# Changing a minibinder against an ECF sigma factor

The target is an RNA polymerase sigma-70 factor of the ECF subfamily.

Target sequence: MDLLSEQELLLRIAEGDEHAFRELYFRYDTMLFTFLLKLTRSDIIAEELLQETFLQLWLHRDSLADINYPRAYIHRIAANLSHRWLKQHLLHRKVLAERELQQDLVINDIEDSLAWKDISILIVRIIEKMPEQRRKIYQLHRDSGLSSGEIATIMGVSSSTVRNTIVVAVRNIREQLLEAGYTLLLISFFIR

Starting binder sequence: SSSERIERLLSELFDAIERGDVEAVRSLARILSRLTARGDSSRFQVLYEEDDDGVEVTIIFFV

This is the structural model for those sequences.
Amino acid sequence: MDLLSEQELLLRIAEGDEHAFRELYFRYDTMLFTFLLKLTRSDIIAEELLQETFLQLWLHRDSLADINYPRAYIHRIAANLSHRWLKQHLLHRKVLAERELQQDLVINDIEDSLAWKDISILIVRIIEKMPEQRRKIYQLHRDSGLSSGEIATIMGVSSSTVRNTIVVAVRNIREQLLEAGYTLLLISFFIR
Amino acid sequence: SSSERIERLLSELFDAIERGDVEAVRSLARILSRLTARGDSSRFQVLYEEDDDGVEVTIIFFV
Repeated sequence: MDLLSEQELLLRIAEGDEHAFRELYFRYDTMLFTFLLKLTRSDIIAEELLQETFLQLWLHRDSLADINYPRAYIHRIAANLSHRWLKQHLLHRKVLAERELQQDLVINDIEDSLAWKDISILIVRIIEKMPEQRRKIYQLHRDSGLSSGEIATIMGVSSSTVRNTIVVAVRNIREQLLEAGYTLLLISFFIR
Repeated sequence: SSSERIERLLSELFDAIERGDVEAVRSLARILSRLTARGDSSRFQVLYEEDDDGVEVTIIFFV
């Protein structure tokens, strides 16, 4: 029995193959549920969004033949649905908080929302702790949008050194943001 | 608006990722990384790294 690539599964799903759809679901359900659970902090909502994600994928299956990176597509659907849910959830929490402030309510969810404004601050703090050369290289990369070759010329090092330095810098940032994972979600894609 | 443009660029980035267009991903990730670093987006940040073989993009969502 051959395991089909995810691209092959998408092609079959685009033609209405329900077996291919179930196979894709089983390959993704645990990872996607974990992603949705971190975002919503609710098992019930995460399961509902997981089901909605795959419902949307099935309903729009005609477009799947053009998808080369299924993980990116599936996460996009889940992220969009989660963003819509979160927007509604935050608005609902603000309405309840205004009523309950008249009734002596402690608002922990507002403190969690304010932590969001600090992602830029968290990244700045991580960058400030980097060794000086790594920090300078990363700042040129992020703030100026310069290529590794352009940065290499500025810094007087090889392009390979610049690329490796950026890899280490990004890994460091990702690792430290994962420690704040209940307030932040990270997904990564390799495109070759 | 600035926010609306950044969300349009994120959608274009996902489109490029989904079709495997390395050069579009490289260009869009570079632009979005710079724009999100300036604080022009309240909902996400983009990090990227690249080598001769391709590009890795990390998208960070606020919860």

All structures and outcomes here are computed predictions, untested by experiment.

## Phe14Leu

Problem: In the binder's first helix, Phe14 rests against target Arg76 and Phe189. Is Phe14Leu likely to harm binding?

Solution: No, it is likely neutral, and the starting design remains the current lead. Leucine keeps both contacts and adds target His75, so a smaller hydrophobic side chain seems sufficient.

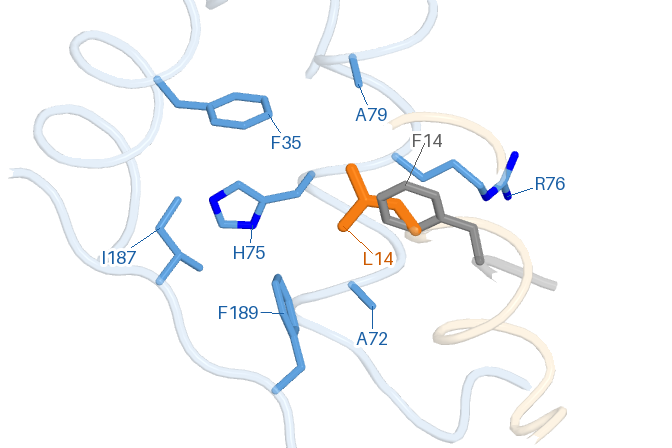
Phe14Leu (old side chain gray, new orange), with target residues including His75, Arg76 and Phe189 in blue. Each close-up shows one of several predicted models, with close polar atoms joined by dashes; the discussion ignores those that don't recur across predictions.

## Arg19Tyr/Tyr48Ile

Problem: Binder Arg19, in the first helix, and Tyr48, in the first strand, make backbone hydrogen bonds with target Asn68 and His141, respectively. Tyr48 also leans on that histidine. Does this mutant bind more poorly, as my colleague expects?

Solution: Yes, predicted binding is far weaker. No reliable pose emerges, so neither change can be singled out.

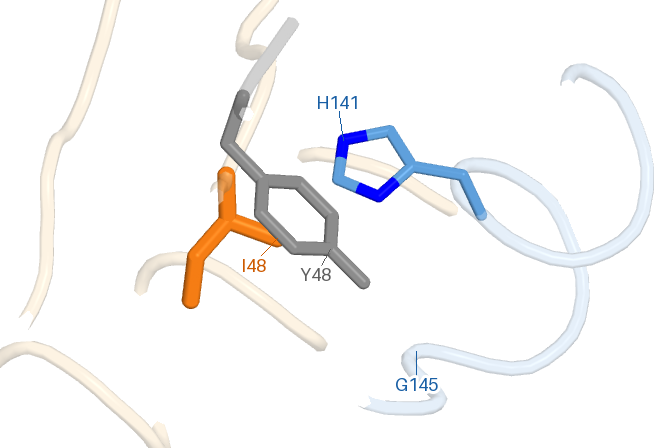
Tyr48Ile beside target His141 and Gly145.

## Tyr48Phe/Asp53Val

Problem: Binder Tyr48 sits against target His141, while loop residue Asp53 grazes target Ile191 and Arg192. Does this mutant gain or lose affinity?

Solution: It loses much of its predicted affinity and cannot be placed with confidence. Removing either the hydroxyl or the loop's charge could be responsible.

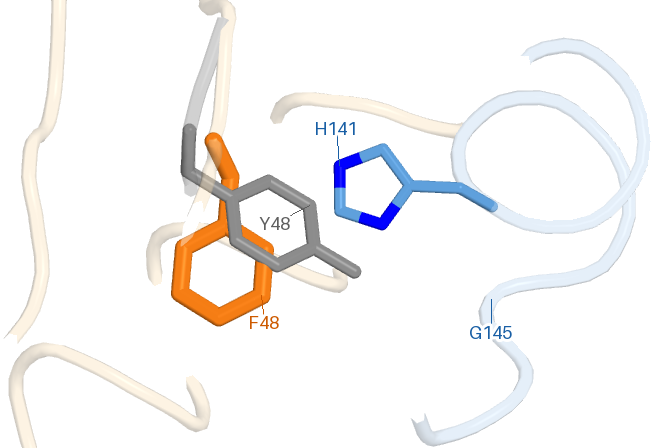
Tyr48Phe, laid onto the earlier pose, near target His141 and Gly145.

## Asp53Tyr/Glu56Phe/Thr58Arg

Problem: Binder Asp53 only brushes the target. In the second strand, Glu56 forms a salt bridge with target Arg174 and touches Phe190, while Thr58 meets target Leu186 and hydrogen-bonds to Ser188. Are these changes likely to be harmful?

Solution: Yes, likely very harmful, with no dependable pose. Removing an acid and adding arginine near target Arg174 may cause repulsion, though no change is tested alone.

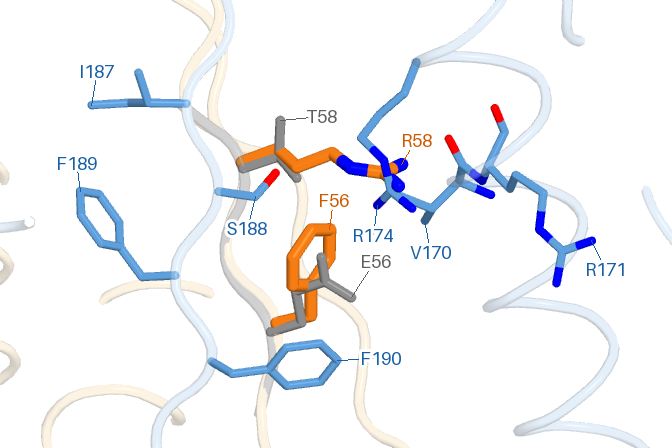
Thr58Arg and Glu56Phe, laid onto the earlier pose, near target Arg174, Ser188 and Phe190.

## Ser11Asp/Arg43Asp/Val63Pro

Problem: Binder Ser11, in the first helix, hydrogen-bonds to target Arg76, and loop residue Arg43 skims target His83 and Trp116. Terminal Val63 touches target Leu39 and pairs backbones with Thr183. Should we expect weaker binding, as my colleague does?

Solution: No, predicted binding is stronger, and this mutant becomes the current lead. Asp11 contacts target Tyr69 and hydrogen-bonds to the backbone of Arg71 and Ala72. Asp43 forms a salt bridge with target Arg76, while Pro63 makes only glancing contacts. Acids plausibly suit this basic patch, but the gain belongs to the changes together.

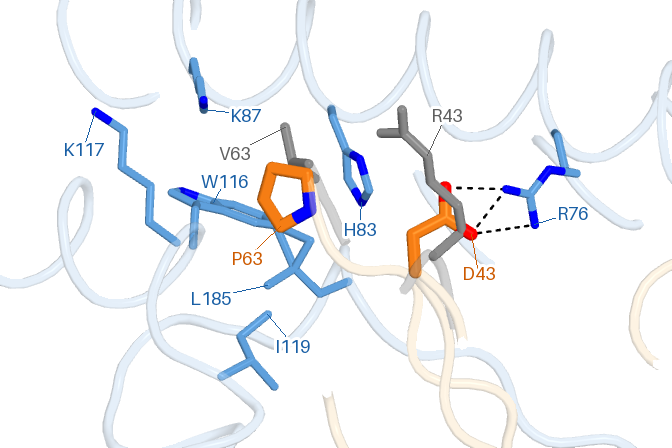
Val63Pro and Arg43Asp near target Arg76, His83 and Trp116, with the old binder laid onto the new pose.

## Glu4Thr/Val55Met/Phe62Lys

Problem: Binder Glu4, in the first helix, hydrogen-bonds to target Tyr69. Val55, in the second strand, pairs backbones with target Ile191, and Phe62, in the tail, rests on target Ile119 and Ser120. Does affinity rise or fall?

Solution: Predicted affinity falls sharply. The pose shifts, Met55 pairs with target Phe189 instead, and Thr4 and Lys62 scarcely reach the target. The altered strand pairing may explain the loss.

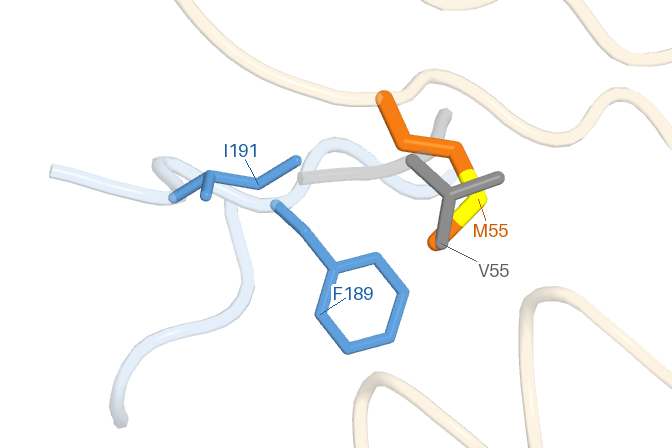
Val55Met beside target Phe189 and Ile191.

## Phe62Tyr

Problem: Binder Phe62 lies against target Ile119 and Ser120. Is adding a hydroxyl likely to hurt binding?

Solution: No, it is likely neutral, and the current lead stays. Tyrosine still contacts target Ile119, suggesting that the shared aromatic ring is enough.

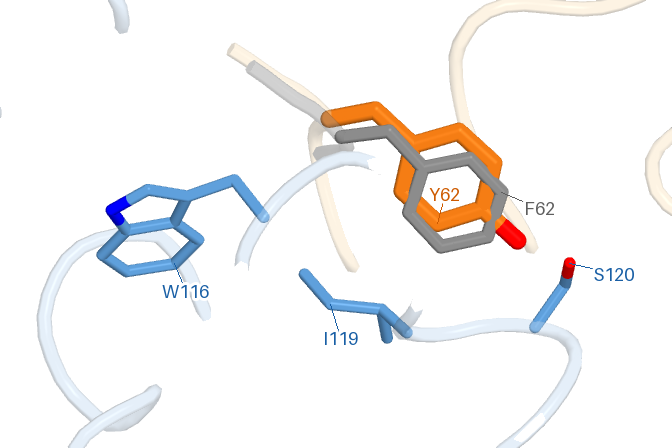
Phe62Tyr beside target Trp116, Ile119 and Ser120.

## Arg34Glu

Problem: In the binder's second helix, Arg34 leans on target Asp143. My colleague thinks Arg34Glu binds more poorly than the current lead. Do you agree?

Solution: Yes, predicted binding is weaker. Glutamate touches target Asp143 and Ser144, probably replacing a favorable charge pairing with repulsion between acids.

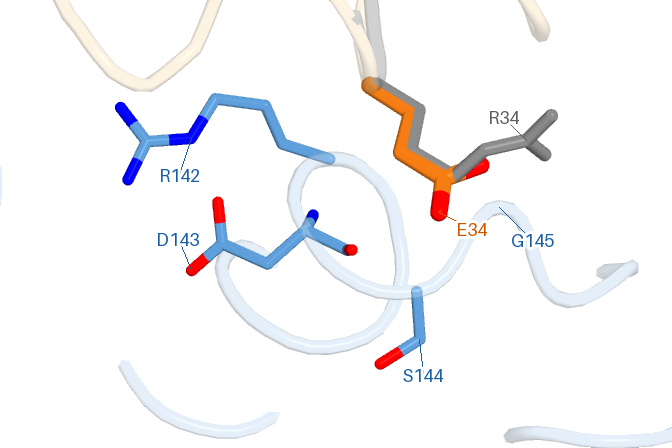
Arg34Glu near target Asp143 and Ser144.

## Glu7Asp

Problem: In the binder's first helix, Glu7 touches target Tyr69 and forms a salt bridge with Arg76. Does shortening this acid gain or lose affinity?

Solution: The mutant gains predicted affinity and becomes the current lead. Asp7 has no stable target contact in this structure, so the contacts do not explain the gain.

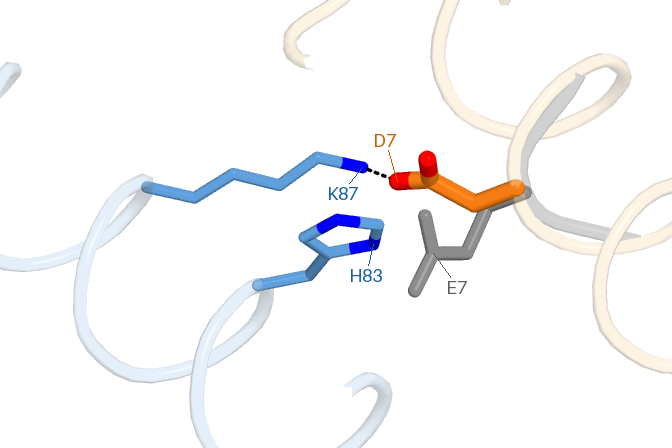
Glu7Asp with target His83 and Lys87, the old binder laid onto the new pose.

## Arg19Pro/Ile60Thr

Problem: Binder Arg19 now lacks a consistent target contact, while Ile60, in the second strand, rests on target Leu186. Are these changes likely to be harmful?

Solution: Yes, likely very harmful. Pro19 also lacks a partner, and Thr60 touches target Ile119 and Leu186. Proline may distort the first helix's end, or polar threonine may suit these hydrophobic neighbors poorly.

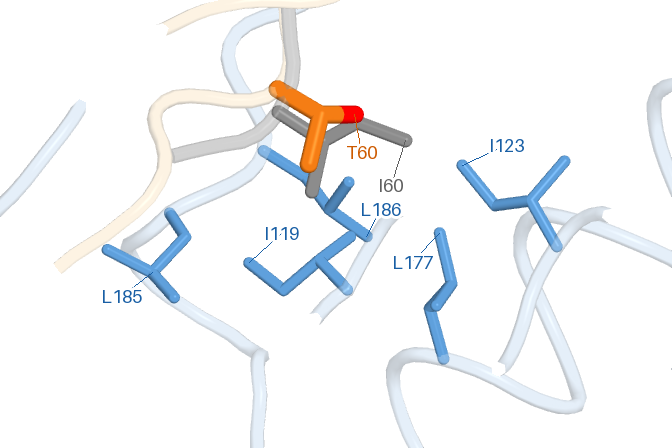
Ile60Thr among target Ile119, Leu177 and Leu186.

## Ser3Gln/Tyr48Trp

Problem: Binder Ser3, early in the first helix, has no lasting target contact. Tyr48 meets target His141 through packing and a backbone hydrogen bond. Does this mutant bind more poorly, as my colleague suspects?

Solution: No, it is predicted to bind more strongly and becomes the current lead. Trp48 keeps both interactions and adds a hydrogen bond to target His141, while Gln3 grazes target Arg76. The added bond may help, although neither change is isolated.

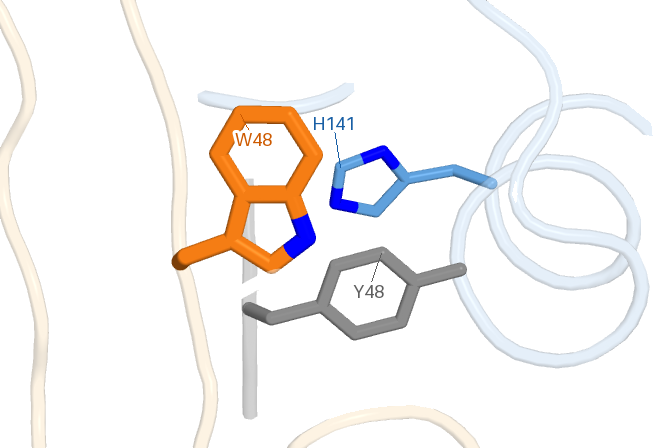
Tyr48Trp beside target His141.

## Asp7His

Problem: In the current lead, binder Asp7 now touches target Tyr69 and forms a salt bridge with Arg76. Does histidine raise or lower affinity?

Solution: It greatly lowers predicted affinity. His7 still touches target Tyr69, but the salt bridge disappears, and binder Glu4, Arg8 and Asp11 lose their packing against that tyrosine. A negative charge may help position this helix.

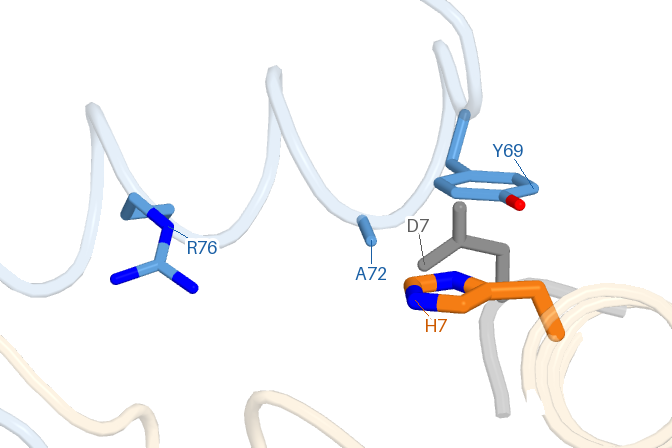
Asp7His near target Tyr69, Ala72 and Arg76.

## Asp7Arg/Arg34Ser/Pro63Ile

Problem: Binder Asp7 pairs with target Arg76, Arg34 meets target Asp143, and Pro63 rests on target His83. Is this mutant likely to impair binding?

Solution: Yes, likely severely. Arg7 has no stable partner, Ser34 hardly reaches the target, and Ile63 contacts target Leu86 and Leu185. Losing complementary charges at binder positions 7 and 34 would fit the earlier single changes.

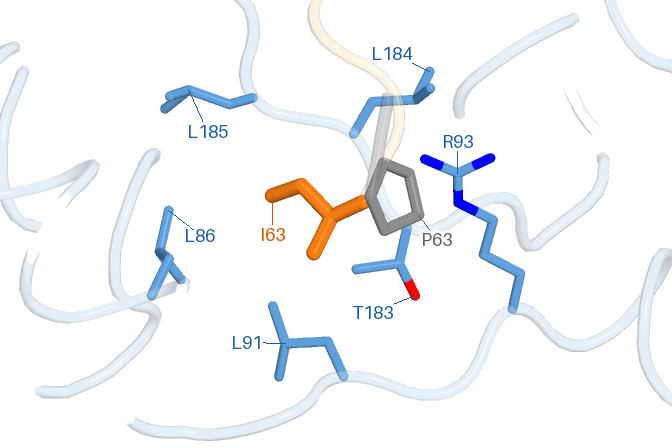
Pro63Ile near target Leu86 and Leu185, with the old binder laid onto the new pose.

## Asp21Arg

Problem: Binder Asp21, in the loop between the helices, just brushes target Ile191. My colleague expects reversing its charge to weaken binding. What is your opinion?

Solution: Predicted binding is comparable, so the current lead stays. Arginine makes the same faint contact, suggesting that charge matters little here.

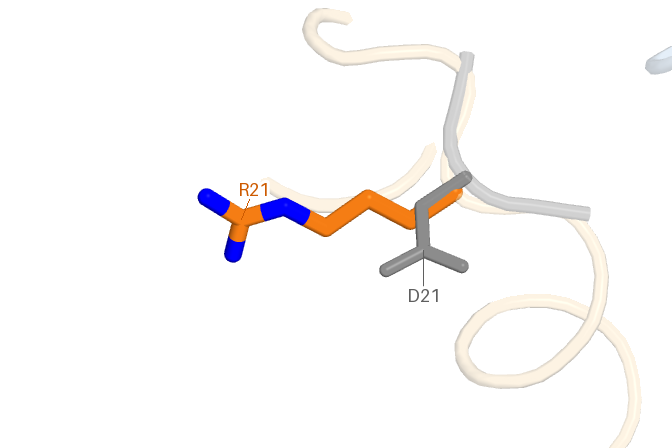
Asp21Arg, with no target residue close enough to draw.

## Asp15Ala

Problem: In the binder's first helix, Asp15 forms a salt bridge with target Arg71. Does Asp15Ala gain or lose affinity?

Solution: It loses predicted affinity. Ala15 merely skims target Arg76, and binder Asp7 loses its salt bridge too. The acid at position 15 probably helps hold the helix in place.

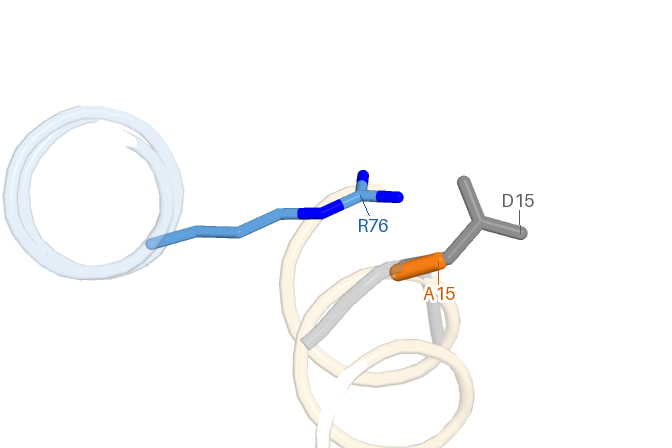
Asp15Ala near target Arg76, with the old binder laid onto the new pose.

## Asp15Glu/Ala37Asp/Asp53Gln

Problem: Binder Asp15 pairs with target Arg71, and Ala37, in the second helix, sits against target Arg142. Loop residue Asp53 grazes target Phe190, Ile191 and Arg192. Are these changes likely to be harmful?

Solution: Yes, likely very harmful. Gln53 rests on target Phe190, but neither Glu15 nor Asp37 holds a target contact. An acid near an arginine apparently also needs suitable geometry, though the individual effects are unresolved.

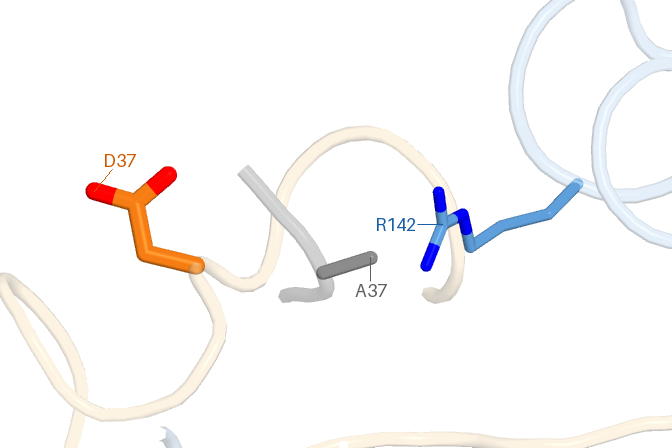
Ala37Asp near target Arg142.

## What the target wants

The best design overall carries Ser3Gln/Glu7Asp/Ser11Asp/Arg43Asp/Tyr48Trp/Val63Pro and is predicted to bind far better than the start.

Final binder sequence: SSQERIDRLLDELFDAIERGDVEAVRSLARILSRLTARGDSSDFQVLWEEDDDGVEVTIIFFP

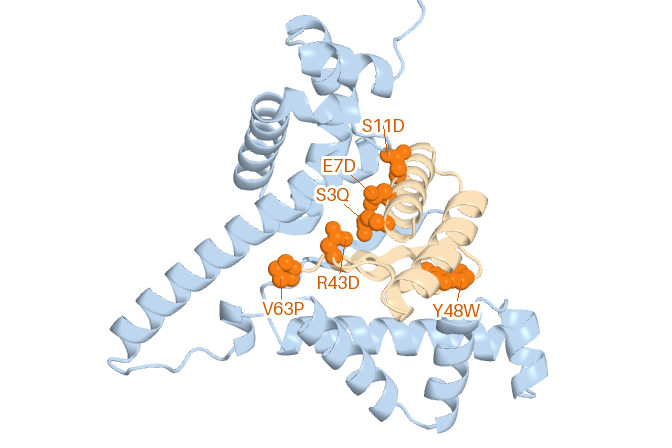
The final complex, target pale blue and binder pale orange, with side chains that differ from the start as orange spheres.

The predictions favor aspartates at binder positions 7, 11, 15 and 43, facing the target's surface around Tyr69, Arg71 and Arg76. Nearby, binder position 14 takes a hydrophobic side chain. Elsewhere on the binder, they favor Arg34 beside target Asp143, Trp48 against target His141, and an aromatic ring at position 62 near target Ile119.

In the favored pose, binder Val55, Val57, Ile59 and Phe61 pair backbones with the target strand from Leu185 to Ile191. Binder Leu47 and Ile60 add hydrophobic packing, while Glu49 and Asp52 form salt bridges with target Arg174 and Arg163.

The predictions disfavor removing the acid at binder position 7 or 15, or placing one at 34. Proline at 19, aspartate at 37 and changes along the second strand also warrant caution, although these appear only in combined mutants.